The target was an ABM domain-containing protein from Pseudomonadota.

Target sequence: MDDFYVLAVLYAKPGREAELREKLRAVVEPSRCDAGNLRYELFEQKDDPRRFVFVEHWENPAAQEAHHTQSEHIRRFQEDGSDAVERVELFYRMTLVS

Starting nanobody, numbered sequentially along the chain: QVQLQESGGGLVQPGGSLRLSCAASGFEIGEVWMSWVRQAPGEGREWVSSIFQYLDLAFYAKSVKGRFTIARDNVKNTLYLLMDSLKSDDTAVYYCAKYRGFERDEFESWGQGTQVTVSS

Modelled complex:
Amino acid sequence: MDDFYVLAVLYAKPGREAELREKLRAVVEPSRCDAGNLRYELFEQKDDPRRFVFVEHWENPAAQEAHHTQSEHIRRFQEDGSDAVERVELFYRMTLVS
Amino acid sequence: QVQLQESGGGLVQPGGSLRLSCAASGFEIGEVWMSWVRQAPGEGREWVSSIFQYLDLAFYAKSVKGRFTIARDNVKNTLYLLMDSLKSDDTAVYYCAKYRGFERDEFESWGQGTQVTVSS
């Protein structure tokens, strides 16, 4: 049972929320097609549209690592979309307890 | 036995380019938050750039944005800083740094540094 979860929280630069939303959304469907992906969901906080939350589920750590190092859609986001991110507020790799 | 060794510094003219390298051992650079930090003579350390595993997110100080690029090669376990359009204000010793975890206040390791000198 090597599967694990990711919770990640990104905060957009002020005034660039819509730009970041669109660029992050473009990552979602291709990431669901990455080998070993079980879940890949993007949320926007209801009370603060600058805050975006990813919830991910991967078959094993190697699959998630390959997603970040080898996937074209991640490379494109880094080149074109990452500038709209002010900071990473939270990043957890988690295992299911119950 | 975390070890970091910076290289690639040198003397360049304003407008020139350099590529710094940081060879890492004892850990995987692709799994942690890595940074470049610089220190000019008589000044405190200044954060330059960071790269994080998630989404290959890269962050830059305002003073270098658009001119510097942070990158990594997970196979060679090496961090890079590609510096273009260098200015005299970029003269400093450059260090790569490893943070213990996500908490940015908790630095763990530094290399010996590599000198970059920008002068005409």
């Amino acid at each position: 049972m090597d599967d694990f979860y990711v919770l990640a929280v990104l905060y957009a630069k002020p005034g660039r929320e819509a730009e970041l939303r669109e660029k992050l959304r473009a990552v979602v469907e291709p990431s669901r097609c990455d080998a070993g992906n079980l879940r890949y969901e993007l949320f926007e906080q209801k009370d603060d549209p600058r805050r975006f939350v990813f919830v991910e589920h991967w078959e094993n750590p190697a699959a998630q690592e390959a997603h970040h190092t080898q996937s074209e859609h991640i490379r494109r986001f880094q080149e074109d979309g990452s500038d709209a991110v002010e900071r990473v507020e939270l990043f957890y790799r988690m295992t299911l307890v119950s | 036995q975390v070890q970091l060794q910076e290289s690639g510094g040198g003397l360049v003219q304003p407008g020139g380019s350099l590529r710094l390298s940081c060879a890492a051992s004892g850990f995987e650079i692709g799994e942690v938050w890595m940074s470049w930090v610089r220190q000019a003579p008589g000044e405190g350390r200044e954060w330059v750039s960071s790269i994080f595993q998630y989404l290959d997110l890269a962050f830059y100080a305002k003073s270098v944005k658009g001119r510097f690029t942070i990158a990594r090669d997970n196979v060679k376990n090496t961090l890079y800083l590609l510096m273009d359009s260098l200015k005299s204000d970029d003269t400093a010793v450059y260090y790569c740094a490893k943070y213990r975890g996500f908490e940015r206040d908790e630095f763990e390791s530094w290399g010996q540094g590599t000198q970059v000198t920008v002068s005409s």

All structures and effects described here came from computation, not from experiment.

The first design carried F52→R/D56→T in the binder's CDR2, and it was predicted to perform worse than the starting sequence, our initial template. F52 had rested against target V88 and F91, and D56 against target Q78. No reliable pose emerged. A charged arginine may have suited that hydrophobic patch poorly, but either edit could have been responsible.

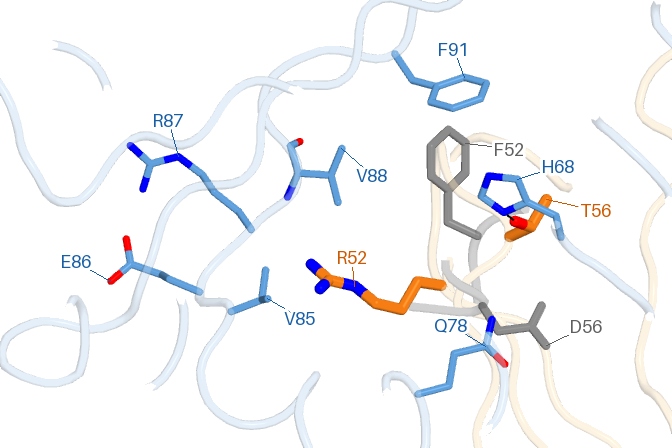
F52→R/D56→T near target Q78, V88 and F91, with old side chains gray, new ones orange and target residues blue. These views use one predicted model apiece and draw its polar contacts as dashes; the text follows the consensus of the predictions, so the two can differ.

With F52→Y/L55→V, the binder was expected to bind worse. Binder L55 had nestled against target H68, I74 and F77, with a backbone hydrogen bond to H68. These edits looked mild, an added hydroxyl and a shorter side chain, yet they left the binder's position uncertain.

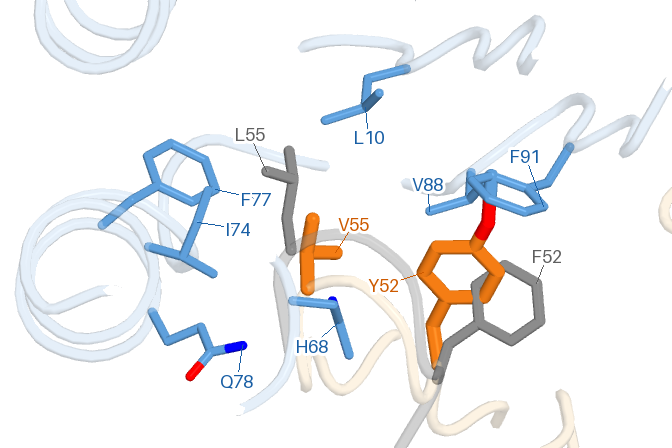
F52→Y/L55→V beside target H68, I74, F77, V88 and F91.

After F102→L in CDR3, the modelled binder held on about as tightly as the template, which stayed unchanged. The phenylalanine had lain along target E89, L90 and F91, whereas leucine only grazed F91. Binder E31 gained a backbone hydrogen bond to target R93, so perhaps that compensated, or the ring contributed little.

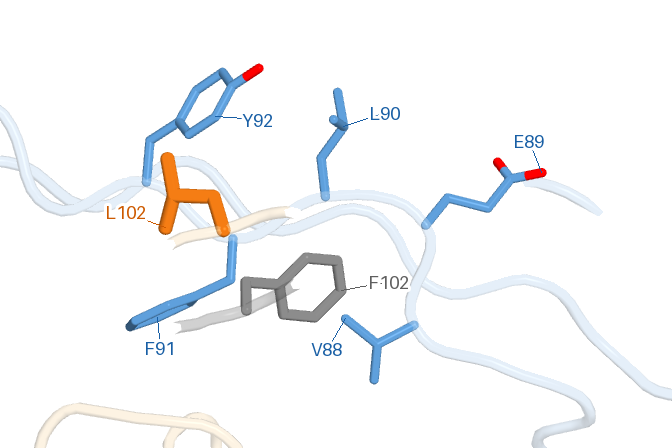
F102→L beside target E89, L90 and F91.

Against the target, the D56→S form was predicted to outperform the template. Aspartate had simply leaned on target Q78. Serine kept that contact and added hydrogen bonds, one to the backbone of target H68 and a backbone bond with Q78, while binder W33 settled against target V88. A small, neutral hydrogen-bond donor apparently suited this polar spot. This design became the template.

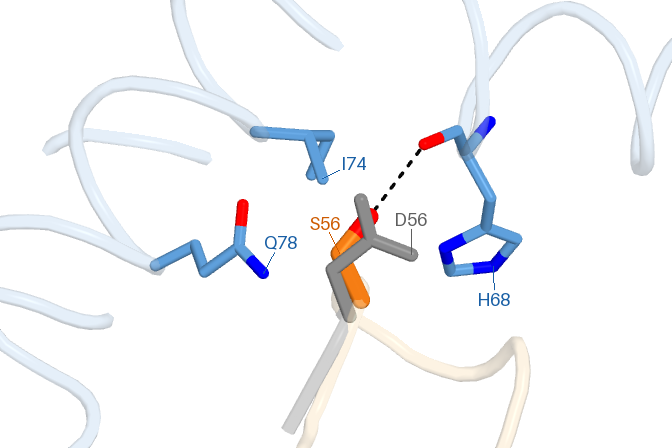
D56→S with target H68, I74 and Q78.

Once Y54→H/L57→D was made, computed binding was far worse. Binder Y54 had sat among target A8, L10, F54, E56, H68 and F91, hydrogen-bonding to E56, and binder L57 had touched target S82 and V85. The variant could not be placed reliably. Plausibly, a smaller ring and a new charge sacrificed hydrophobic contact.

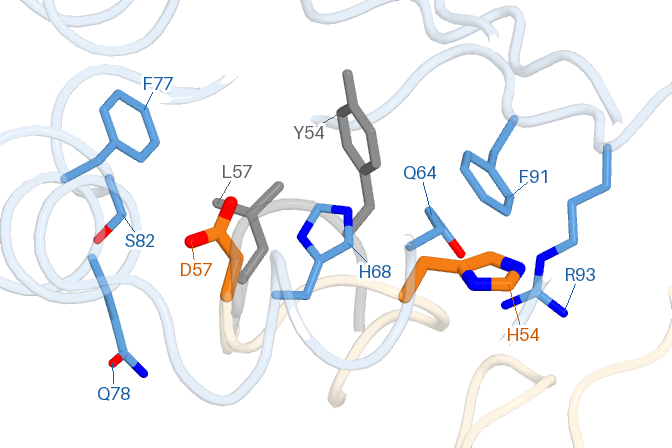
Y54→H/L57→D laid onto the template's pose, near target H68, F77, S82 and F91.

After A58→K/Y99→N, the binder was predicted to grip more tightly, and both edits were carried forward. Neither original residue had a steady partner. K58 now brushed target Q78, while N99 still had none. Binder L55 gained contact with target H68, and binder E31 lost a salt bridge to target R93. These shifts did not clearly explain the gain.

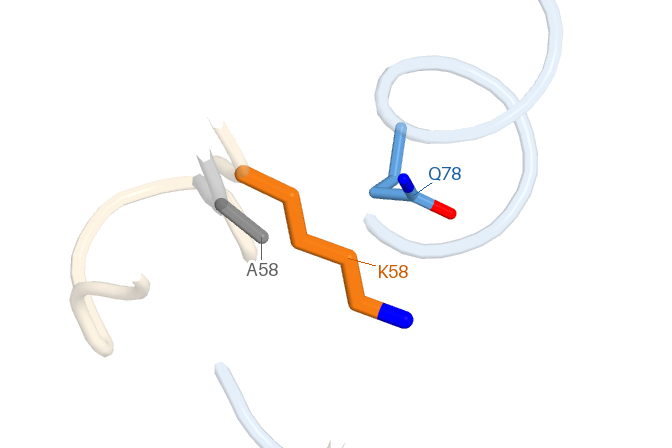
A58→K beside target Q78.

The W33→E/L55→G form performed far worse than the new template in the prediction. It gave up the tryptophan that met target V88 and the leucine that met target H68 and F77, and no trustworthy pose remained. Losing these hydrophobic side chains probably hurt, and glycine may also have loosened the loop.

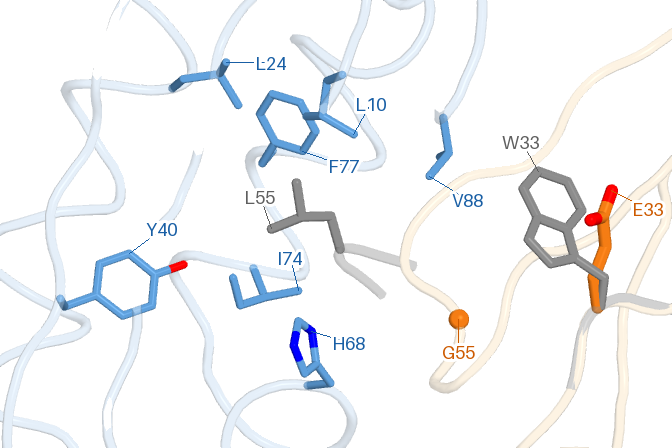
W33→E/L55→G laid onto the template's pose, near target H68, F77 and V88.

With E31→H/Y54→L, binding was expected to be worse. Binder H31 hydrogen-bonded to target R93 and removed a negative charge near target E65, which looked favorable. But L54, while reaching target A8, L10, V88 and F91, lost the tyrosine's contacts with target F54, E56 and H68, including the hydrogen bond. That loss may have outweighed the gains.

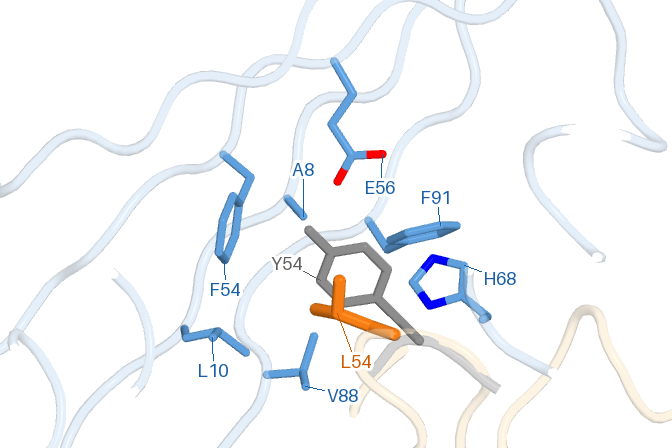
Y54→L among target A8, L10, F54, E56, H68 and F91.

After Y54→L/L57→F, the modelled hold was far looser than the template's. Binder F57 kept target S82 and V85 and added L10, F77 and V88. However, the hydrogen bond to target E56 was again missing, and binder L55 slipped off target H68. Extra hydrophobic contact did not rescue the design, and the bulkier ring may itself have fitted poorly.

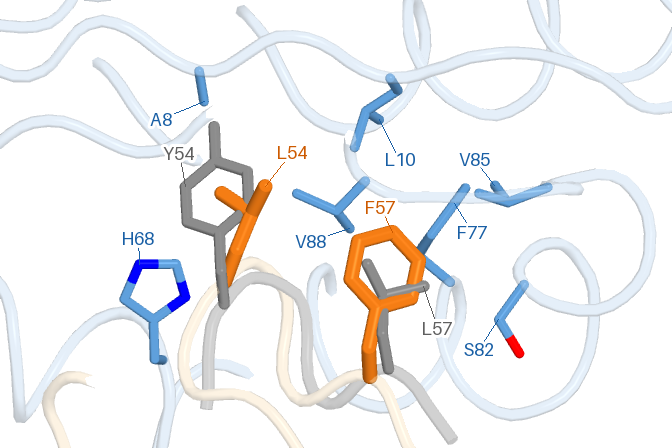
Y54→L/L57→F with target A8, L10, F77, S82, V85 and V88.

The Q53→H/L55→T form was predicted to fare far worse than the template. Binder Q53 had only skimmed target Q64, E65, H68 and R93, whereas L55 had been seated against H68 and F77. The short, polar threonine was thus the likelier cause, though paired edits and an uncertain pose left that open.

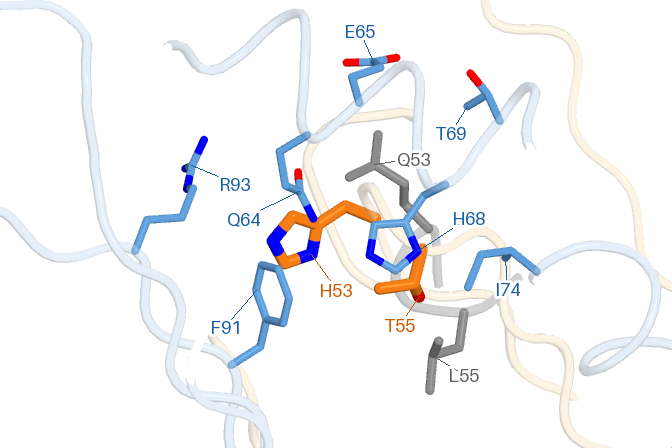
Q53→H/L55→T near target Q64, E65, H68, I74 and R93.

When L57→A/F102→D was made, the binder was computed to bind far worse. Alanine lost target V85 and scarcely reached S82. Aspartate made only glancing contact with target F91 and Y92, where phenylalanine had covered V88, L90 and F91. Both edits withdrew nonpolar surface from hydrophobic target residues, a likely reason for the drop.

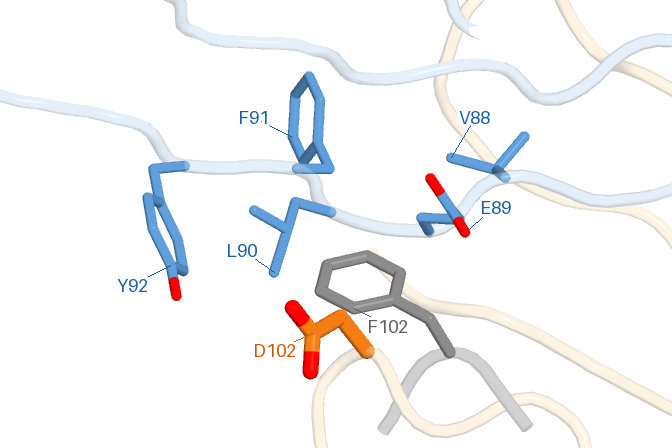
F102→D beside target V88, L90, F91 and Y92.

After Y54→L/R104→L, the binder was expected to hold on more loosely. Position 104 lost only a faint contact with target E86. L54 once more left target F54, E56 and H68 behind, and new polar bonds from binder E31 and Q53 did not make up the difference. The recurring pattern suggested that the tyrosine mattered.

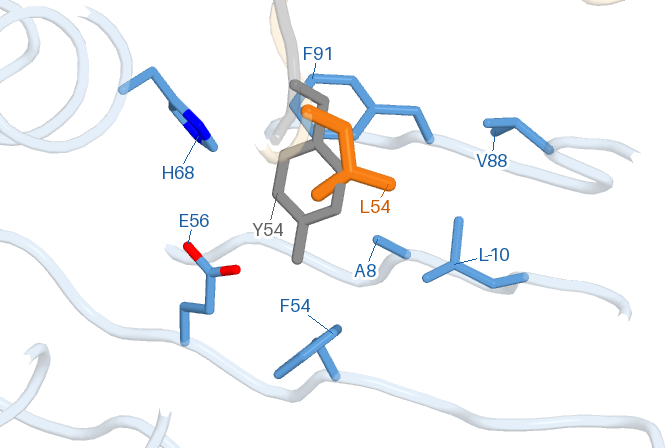
Y54→L with target F54, E56, H68, V88 and F91.

Against the target, the F59→D/R104→K form fell below the template in the prediction. Binder F59 had lain on target V85 and R87, and neither new residue found a lasting partner. Since R104 had hardly engaged the target, losing the aromatic ring seemed the greater cost.

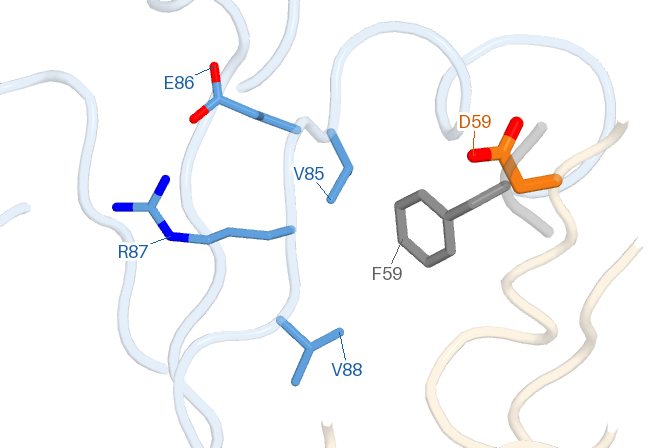
F59→D beside target V85, E86, R87 and V88.

With L55→I alone, predicted binding was far worse. Isoleucine kept the backbone hydrogen bond to target H68 and the contact with F77, but its side chain met target F54 and I74 in place of H68. The two residues are isomers of similar hydrophobicity, so shape probably decided this, with isoleucine branching closer to the backbone.

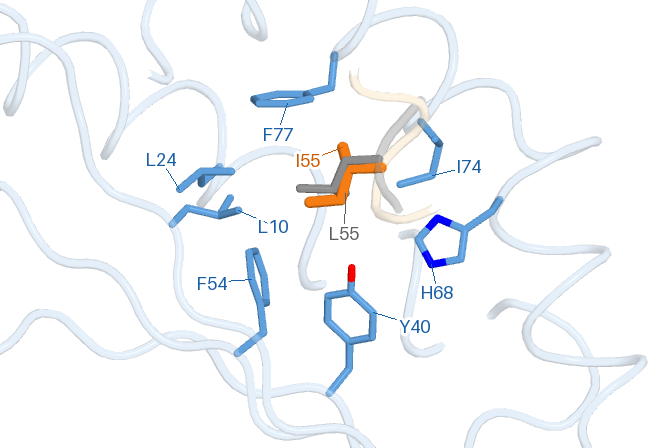
L55→I among target F54, H68, I74 and F77.

After Y54→P/L55→T, the computed grip was far weaker than the template's. Of the tyrosine's partners, proline retained only target F91. Threonine stayed with target H68 but exchanged F77 for F91, and binder L57 lost target V85. The shorter side chains presumably left the site underfilled, and proline may have strained the loop.

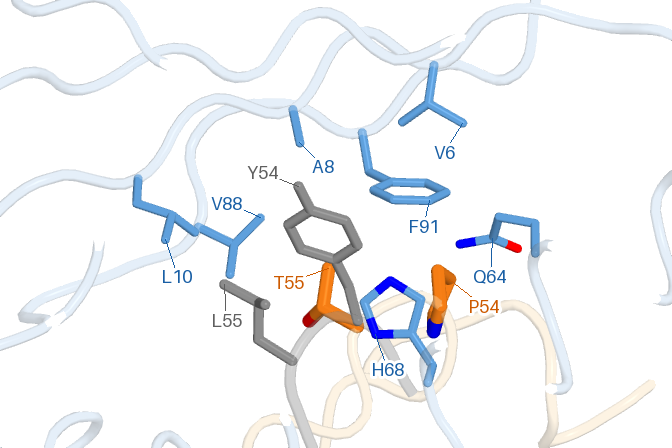
Y54→P/L55→T near target A8, L10, H68 and F91.

The W33→M/F102→L form was predicted to perform better than the template, and it took over that role. Methionine gave up the tryptophan's contact with target V88, and leucine kept target V88 and L90 but not F91. Elsewhere, binder K58 settled onto target Q78, and binder R104 hydrogen-bonded to the backbone of target E86, so the benefit may have been indirect. F102→L had been neutral alone, but on a different template, so the credit could not be firmly assigned.

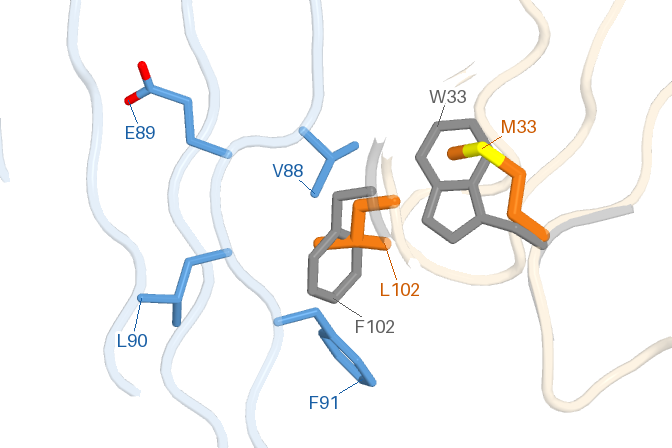
W33→M/F102→L beside target V88, E89, L90 and F91.

With Q53→H/Y54→V, the binder was expected to bind worse. H53 engaged target H68 and F91 more fully than glutamine had, with a backbone hydrogen bond to H68. Valine, however, lost target A8, L10, F54 and E56, and binder L55 came away from H68. The added contact at position 53 apparently could not replace the tyrosine's reach.

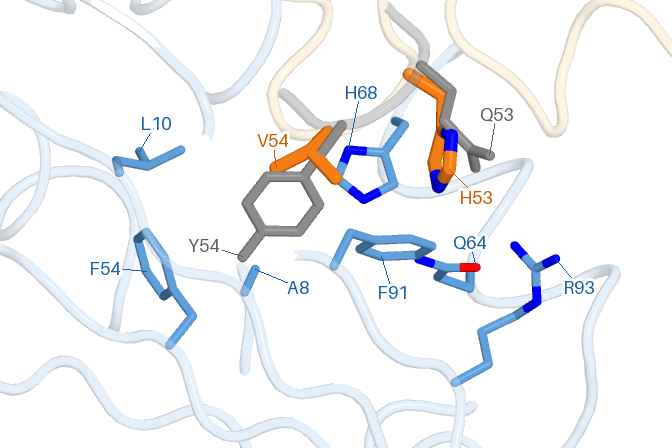
Q53→H/Y54→V among target A8, L10, F54, H68 and F91.

The best design in the series carried W33→M/D56→S/A58→K/Y99→N/F102→L. It was predicted to bind far better than the start, with a confidently modelled interface.

Final sequence: QVQLQESGGGLVQPGGSLRLSCAASGFEIGEVMMSWVRQAPGEGREWVSSIFQYLSLKFYAKSVKGRFTIARDNVKNTLYLLMDSLKSDDTAVYYCAKNRGLERDEFESWGQGTQVTVSS

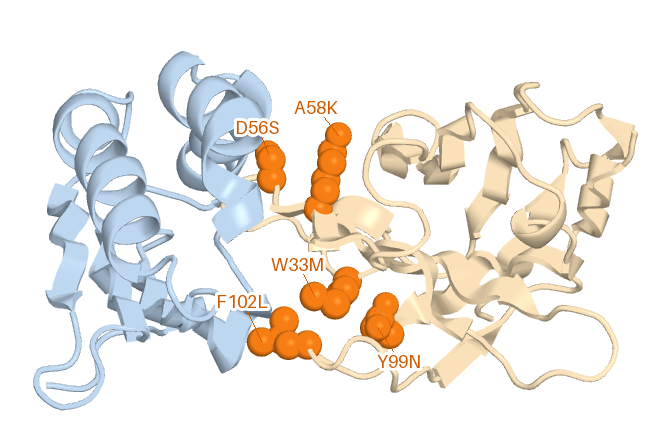
The final complex, with the target pale blue, the binder pale orange and side chains differing from the start as orange spheres.

So what did this target want from a binder? The predictions favored an interface carried by CDR2. At its center were a tyrosine at 54, filling a largely hydrophobic site while hydrogen-bonding to target E56, a leucine at 55 against target H68 and F77, and a small, polar serine at 56 beside target Q78. Around them, binder F52, L57 and F59 covered target residues from S82 to F91. Position 102 accepted phenylalanine or leucine, and binder E31, K58 and R104 added contacts with target R93, Q78 and E86.

The predictions disfavored every design that replaced binder Y54 or L55, even with isoleucine at 55, and every design that put a charge at 52, 57, 59 or 102. Most of those edits came in pairs, so the firmest preferences were the ones tested alone: leucine over isoleucine at 55, and serine over aspartate at 56.